# Editing a minibinder against a Staphylococcus DUF3387 protein

The target was a DUF3387 domain-containing protein from Staphylococcus, possibly a single domain of it.

Target sequence: MLSDDFLKDVEGLKQKNVAVELLNRLLKGQVKSLMKTNATVSKRFSEMLRNSINKYNSRSIETSKVIEELIQLAKDIKQEQQRGNELGLNSDEIAFLRCFSFT

Starting binder: SGKSKKELKKEILELFERIHRLANKPGGPSKKDEREMEKLLEQSLKKVQEMEEEDDEGGDEALNDVFNAFLSLLESKGFKKFLNKLASSQ

Modelled complex:
Amino acid sequence: MLSDDFLKDVEGLKQKNVAVELLNRLLKGQVKSLMKTNATVSKRFSEMLRNSINKYNSRSIETSKVIEELIQLAKDIKQEQQRGNELGLNSDEIAFLRCFSFT
Amino acid sequence: SGKSKKELKKEILELFERIHRLANKPGGPSKKDEREMEKLLEQSLKKVQEMEEEDDEGGDEALNDVFNAFLSLLESKGFKKFLNKLASSQ
Repeated sequence: MLSDDFLKDVEGLKQKNVAVELLNRLLKGQVKSLMKTNATVSKRFSEMLRNSINKYNSRSIETSKVIEELIQLAKDIKQEQQRGNELGLNSDEIAFLRCFSFT
Repeated sequence: SGKSKKELKKEILELFERIHRLANKPGGPSKKDEREMEKLLEQSLKKVQEMEEEDDEGGDEALNDVFNAFLSLLESKGFKKFLNKLASSQ
């Protein structure tokens, strides 16, 4: 019967954990970017992200475990991005990065 | 605001660097330092939200750089300790 405060919490009006919120935002951005090059993998990551955030919002697992899930998801996305870079190399971009890191 | 993604990225990376320094101080962060790190994280979140709203069309290279920097911060020893404390206190 008391659902107004619950709805605000579900909609993210209340700051619950700033690290979870920041991870969620950054991961969404990476999934969106990956959609342009690998839609199937991007949709899988999007579902994994949504599932982890749903567990957080429903309090079904501890916040520290949600953070660990999100960190692992971030590592998996980074690995997929690196695989894409190796397969779709832009030689101008790679040469530029090497020049930048040359002392 | 009218800041570019490049400017927002630079500001966010500076915030992450300060968080890293506070989190990895010899002897660990004080309670004042922990309060500051949380404030800096909130500022970072706000700027990421601005990056998302500032440009719907565009290269997300800036967001990717911020993502990679935050992941590096998450793997530092002092920041992990801080996050565990933050998660426990809710």

Every structure and outcome here was predicted by computation, and none was measured.

## Step 1: N64R, L71V, A87G

In binder helix 3, N64 rested against target Q30, and L71 against target A74 and K75. A87, in helix 4, met target T63 and S64. The edited design was predicted to bind more tightly and became the running best.

V71 touched target A74 and K78, while R64 and G87 only grazed the surface. Binder F67 gained target I77 and K78, so the smaller side chains may have let it settle in, though no single edit could be credited.

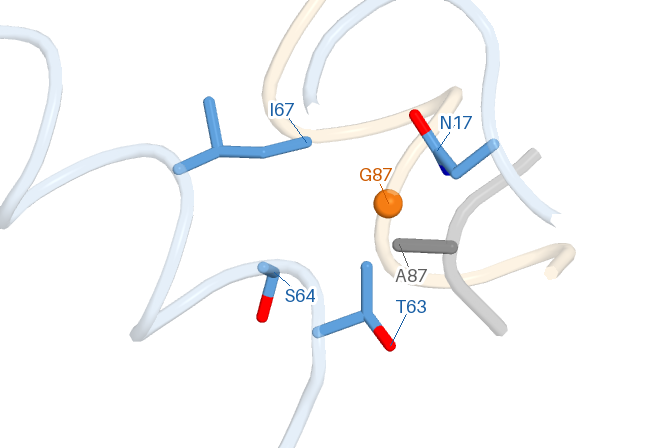
A87G near target N17, T63, S64 and I67, with the old side chain gray, the new residue orange and the target blue. Throughout, dashed lines are the polar contacts of just the one model drawn; the text goes by what most predictions agree on, which may be fewer bonds.

## Step 2: L45A, L86V

Binder L45, in helix 2, covered target V18, E21 and L22, and the backbone of L86, in helix 4, hydrogen-bonded to target N17. Predicted binding weakened, and both edits were dropped. Each replacement made only faint contact, and alanine was probably too short to cover leucine's patch.

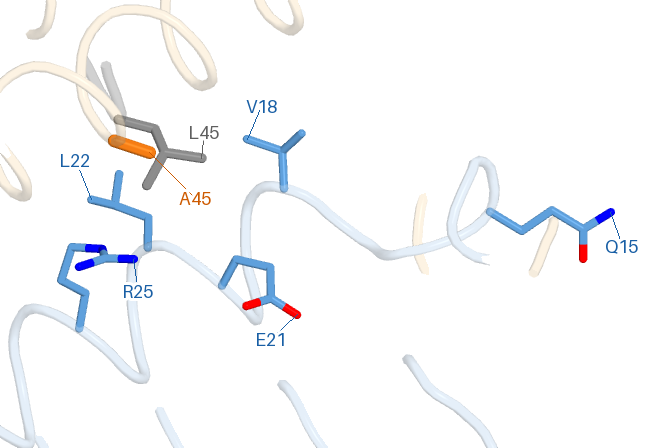
L45A beside target V18, E21, L22 and R25.

## Step 3: L13F, L83E

L13, in binder helix 1, lay against target F96 and F100, while L83, in helix 4, brushed target A19, I67 and I71. The pair was predicted to bind more weakly and was discarded. F13 kept only target F96, and E83 pressed on target I67, plausibly a poor neighbor for a charge.

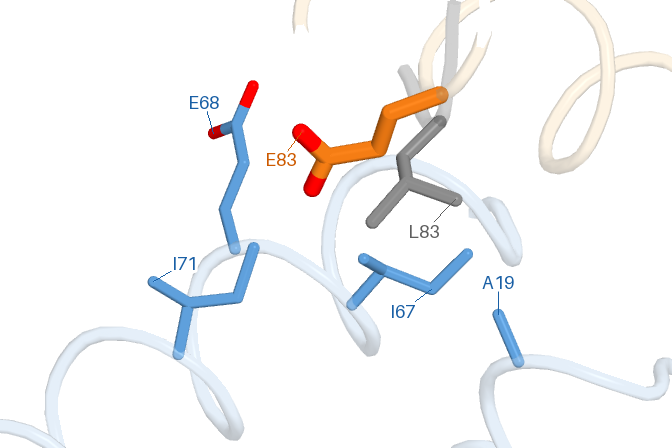
L83E among target A19, I67, E68 and I71.

## Step 4: E14R, E17L, R64E

In helix 1, binder E14 had no lasting contact and E17 touched target F100. Binder R64 skimmed target Q30, S33 and Q81. Predicted binding hardly changed, so the running best stood. R14 stayed free, L17 met target C99 and E64 met target Q30, suggesting that position 64 needed no positive charge.

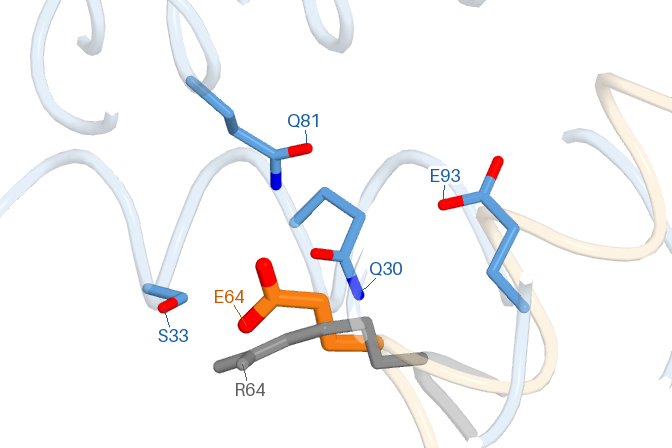
R64E near target Q30, S33 and Q81.

## Step 5: N84L, S88A

In helix 4, binder N84 hydrogen-bonded to target E68, and S88 grazed target S64. This design was predicted to bind more tightly, and both edits joined the running best.

L84 lay against target I67 and E68, while A88 remained marginal. Nonpolar packing may have been worth more than a hydrogen bond that water could also supply, although the edits were not tested separately.

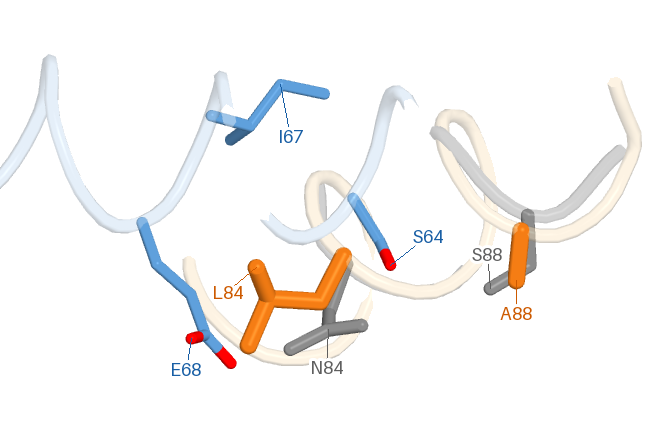
N84L and S88A beside target S64, I67 and E68.

## Step 6: R64E, F67V

Binder R64 made only glancing contacts, but F67, in helix 3, nestled among target L26, L27, Q30, A74, I77 and K78. The variant was predicted to bind more weakly and was set aside.

The binder shifted, and V67 reached only target L26 and Q30, while E64 hydrogen-bonded to target Q81. Since step 4 had tolerated R64E, losing the ring was the likelier cause.

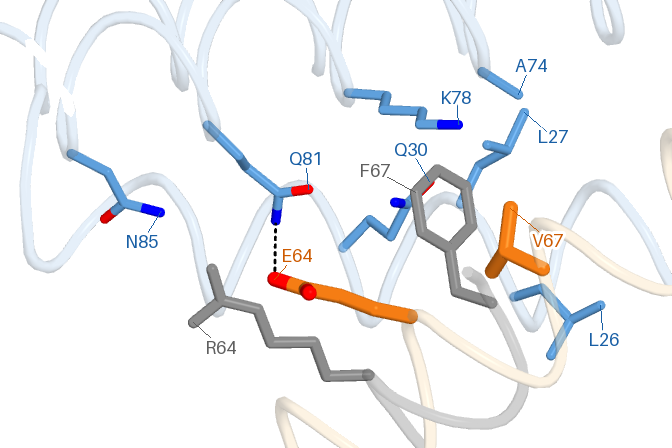
F67V and R64E with target L26, L27, Q30, A74 and Q81.

## Step 7: I19M, S44A, E54L

Binder I19 in helix 1 and E54 in a loop had no stable target partner, and S44 in helix 2 just reached target L22. Binding was predicted to be similar, and the edits were not kept. None of the replacements engaged the target consistently.

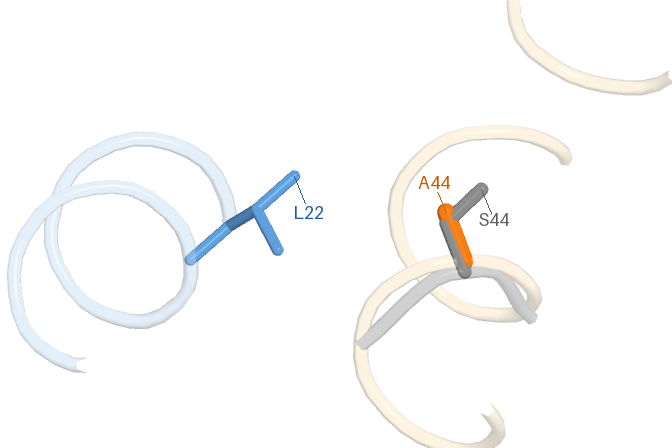
S44A near target L22.

## Step 8: S44A, D60E, L86Q

Binder D60, in helix 3, formed a salt bridge with target K36. S44 brushed target L22, and L86 brushed target N17, V18 and A19. With predicted binding about level, the running best remained. E60 preserved the bridge and added a hydrogen bond to target S33, while A44 and Q86 lost contacts that apparently mattered little.

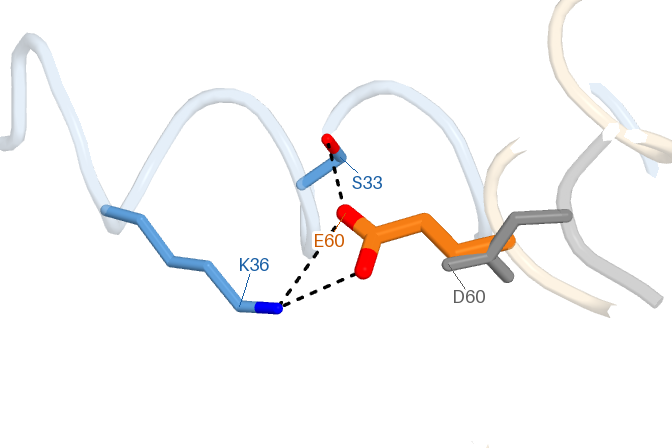
D60E beside target S33 and K36.

## Step 9: Q43R, K46R

Neither Q43 nor K46, in binder helix 2, held on to the target. The variant was predicted to bind about as tightly and was not adopted. Both arginines also lacked partners, which probably explained the indifference.

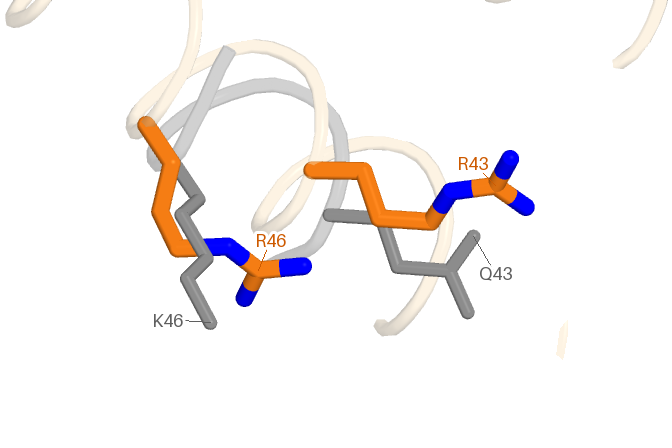
Q43R and K46R, with no target residue close enough to draw.

## Step 10: Q49M, D60N

Binder Q49, in helix 2, leaned on target R25, and D60 paired with target K36. Predicted binding held steady, as did the running best. M49 kept its predecessor's contact, whereas N60 gave up the salt bridge, suggesting that it contributed little.

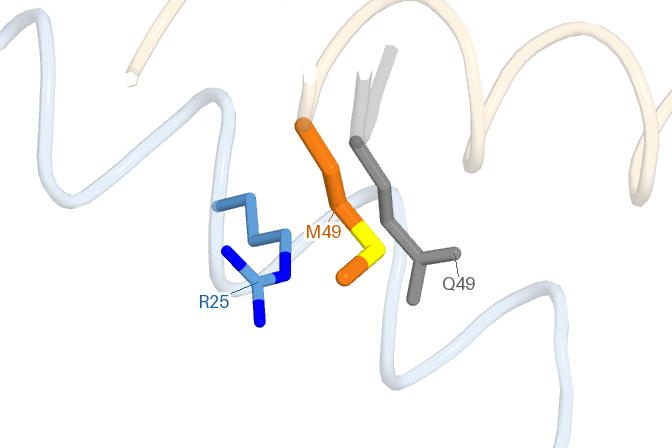
Q49M beside target R25.

## Step 11: F67H, L83I

Binder F67 spanned the target helices carrying L26 and A74, and L83 touched target A19. Weaker binding was predicted, so neither edit survived.

H67 touched target Q30 and A74, hydrogen-bonding to the latter's backbone, but lost L26, L27, I77 and K78. Binder I83 added target I67. The smaller, more polar ring at 67 seemed the likelier liability.

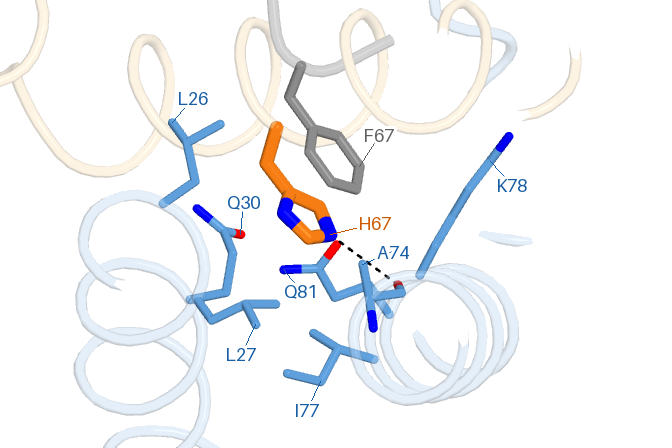
F67H among target L26, L27, Q30, A74, I77 and K78.

## Step 12: L45K, V66I

Binder L45 sat on target V18, E21 and L22, while V66, in helix 3, grazed target L26. The design was predicted to bind much as before and was not retained. I66 stayed peripheral, and K45 formed a salt bridge with target E21, perhaps offsetting lost packing as alanine could not.

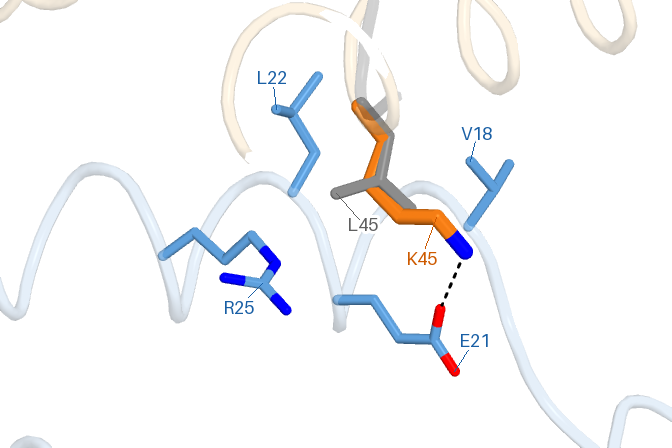
L45K near target V18, E21 and L22, with the old binder laid onto the new pose.

## Step 13: E14A, K46R, L63K

Binder E14 and K46 lacked steady contacts, and L63, in helix 3, skimmed target Q30. No real change in binding was predicted, leaving the running best in place. K63 skimmed the same residue and the other two stayed unengaged, consistent with minor roles.

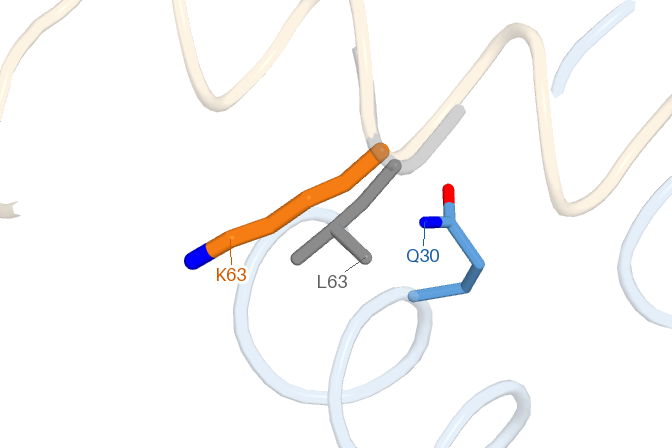
L63K near target Q30, with the old binder overlaid on the new pose.

## Step 14: L41H, N68W, Q90E

Binder L41, in helix 2, rested on target V18. N68, in helix 3, brushed target K78 and Q81, and the terminal Q90 brushed target Q15. The trio was predicted to bind more weakly and was dropped.

H41 met target V18 and A19. W68 lay against target K78, Q82 and E93 and hydrogen-bonded to Q81, while E90 gained hydrogen bonds and a salt bridge to target R59. These added contacts did not explain the loss, though polar histidine may have suited its nonpolar neighbors poorly.

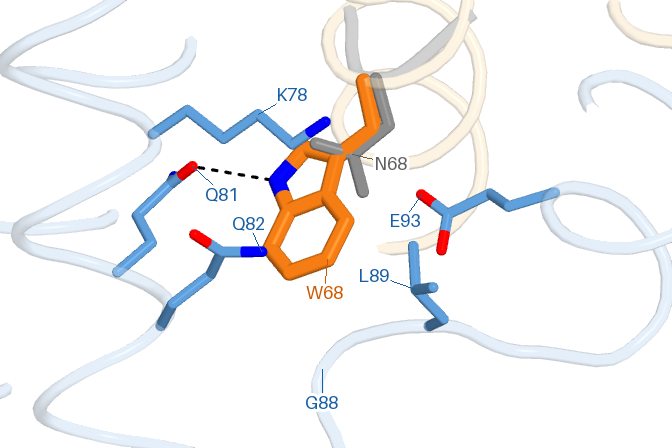
N68W near target K78, Q81, Q82 and E93, with the old binder overlaid on the new pose.

## Step 15: L41E, E42R

Binder L41 and E42 both leaned on target V18. Editing them weakened predicted binding, and the running best stood. R42 kept that contact, but E41 only grazed target V18 and A19, again hinting that position 41 preferred a hydrophobic side chain.

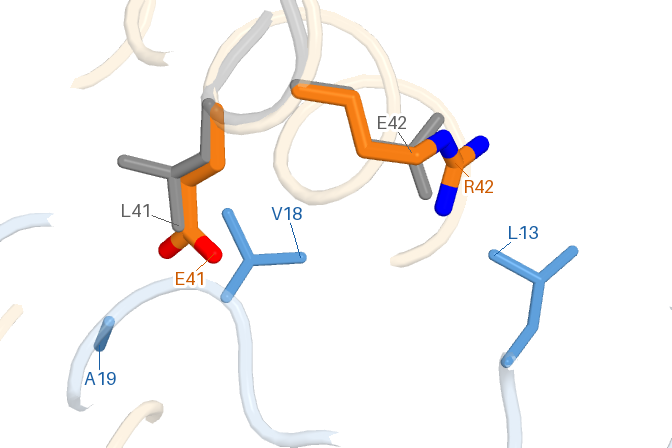
L41E and E42R near target V18 and A19, with the old binder overlaid on the new pose.

## Step 16: F70Q, L74I, L84T

In helix 3, binder F70 covered target L22, L23 and L26, and L74 met target I71. Binder L84 lay on target I67 and E68. This variant was predicted to bind far more weakly and was rejected.

Q70 retained only target L26, I74 still met target I71, and T84 made only light contact. Taking an aromatic ring off a leucine cluster was probably costly, and looser packing at 84 may have compounded it.

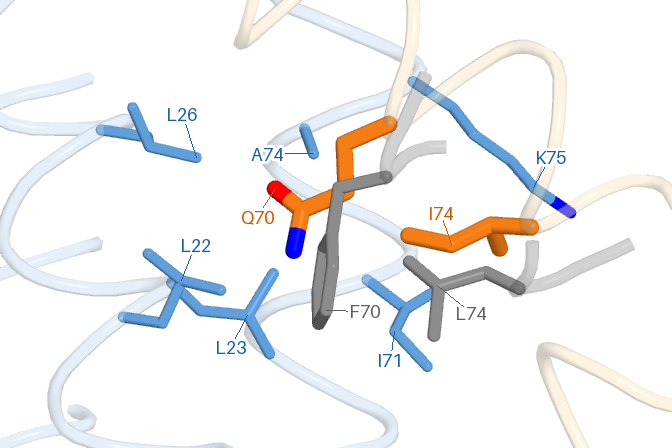
F70Q and L74I with target L22, L23, L26 and I71.

## Step 17: E42G, F67L, L84I

Binder E42 touched target V18, F67 bridged two target helices, and L84 met target I67 and E68. The prediction was weaker binding, so the edits were discarded.

The binder moved, L67 held only target L26, L27 and A74, and G42 and I84 scarcely made contact. Leucine seemingly could not match phenylalanine's reach, and glycine may also have loosened helix 2.

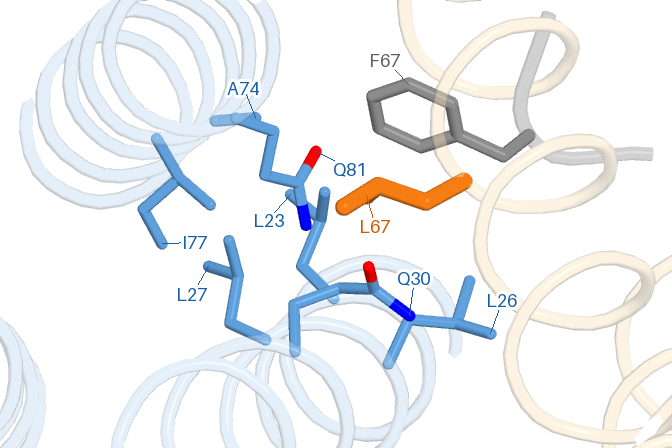
F67L among target L26, L27, Q30, A74 and I77.

## Step 18: L84I, Q90E

Binder L84 covered target I67 and E68, while Q90 grazed target Q15. Predicted binding was essentially unchanged, and the edits were not kept. I84 retained target E68, and E90 formed a salt bridge with target R59 and a hydrogen bond with target T63. Both edits may have been neutral, or their effects may have cancelled.

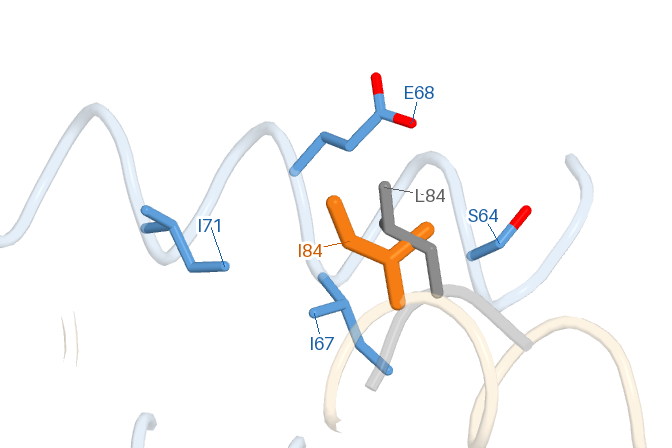
L84I near target S64, I67, E68 and I71.

## What this target wants from a binder

The best design overall came from step 5. It carried N64R, L71V, N84L, A87G and S88A, and was predicted to bind more tightly than the start, with a confidently modelled interface.

Final binder: SGKSKKELKKEILELFERIHRLANKPGGPSKKDEREMEKLLEQSLKKVQEMEEEDDEGGDEALRDVFNAFVSLLESKGFKKFLLKLGASQ

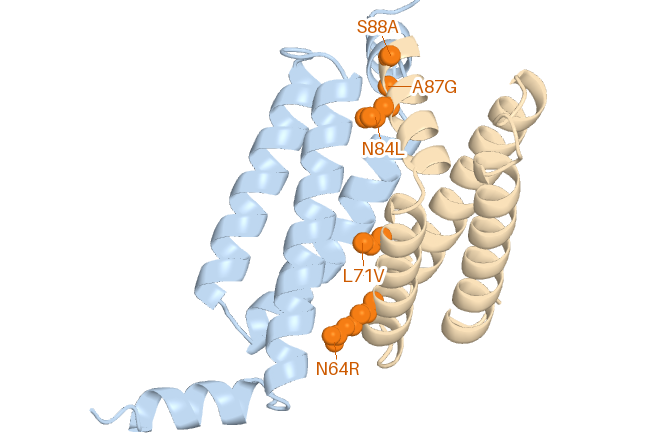
The final complex, with the target pale blue, the binder pale orange and side chains changed from the start as orange spheres.

The predictions favored a hydrophobic center built on two binder phenylalanines: F67 between the target helices bearing L26 and A74, and F70 over target L22, L23 and L26. Every variant replacing either was predicted to bind more weakly, though always alongside other edits.

Around them, the predictions favored binder L41 on target V18, V71 near target A74 and K78, and L84 on target I67 and E68. Binder position 45 accepted leucine, or a lysine paired with target E21. Binder V48 on target L22 and L26, and the salt bridge from E52 to target R25, went untested.

The changes to avoid appeared to be smaller or polar side chains at binder positions 67 and 70, polar ones at 41, alanine at 45 and possibly a charge at 83. Designs that added salt bridges at the rim brought no predicted gain.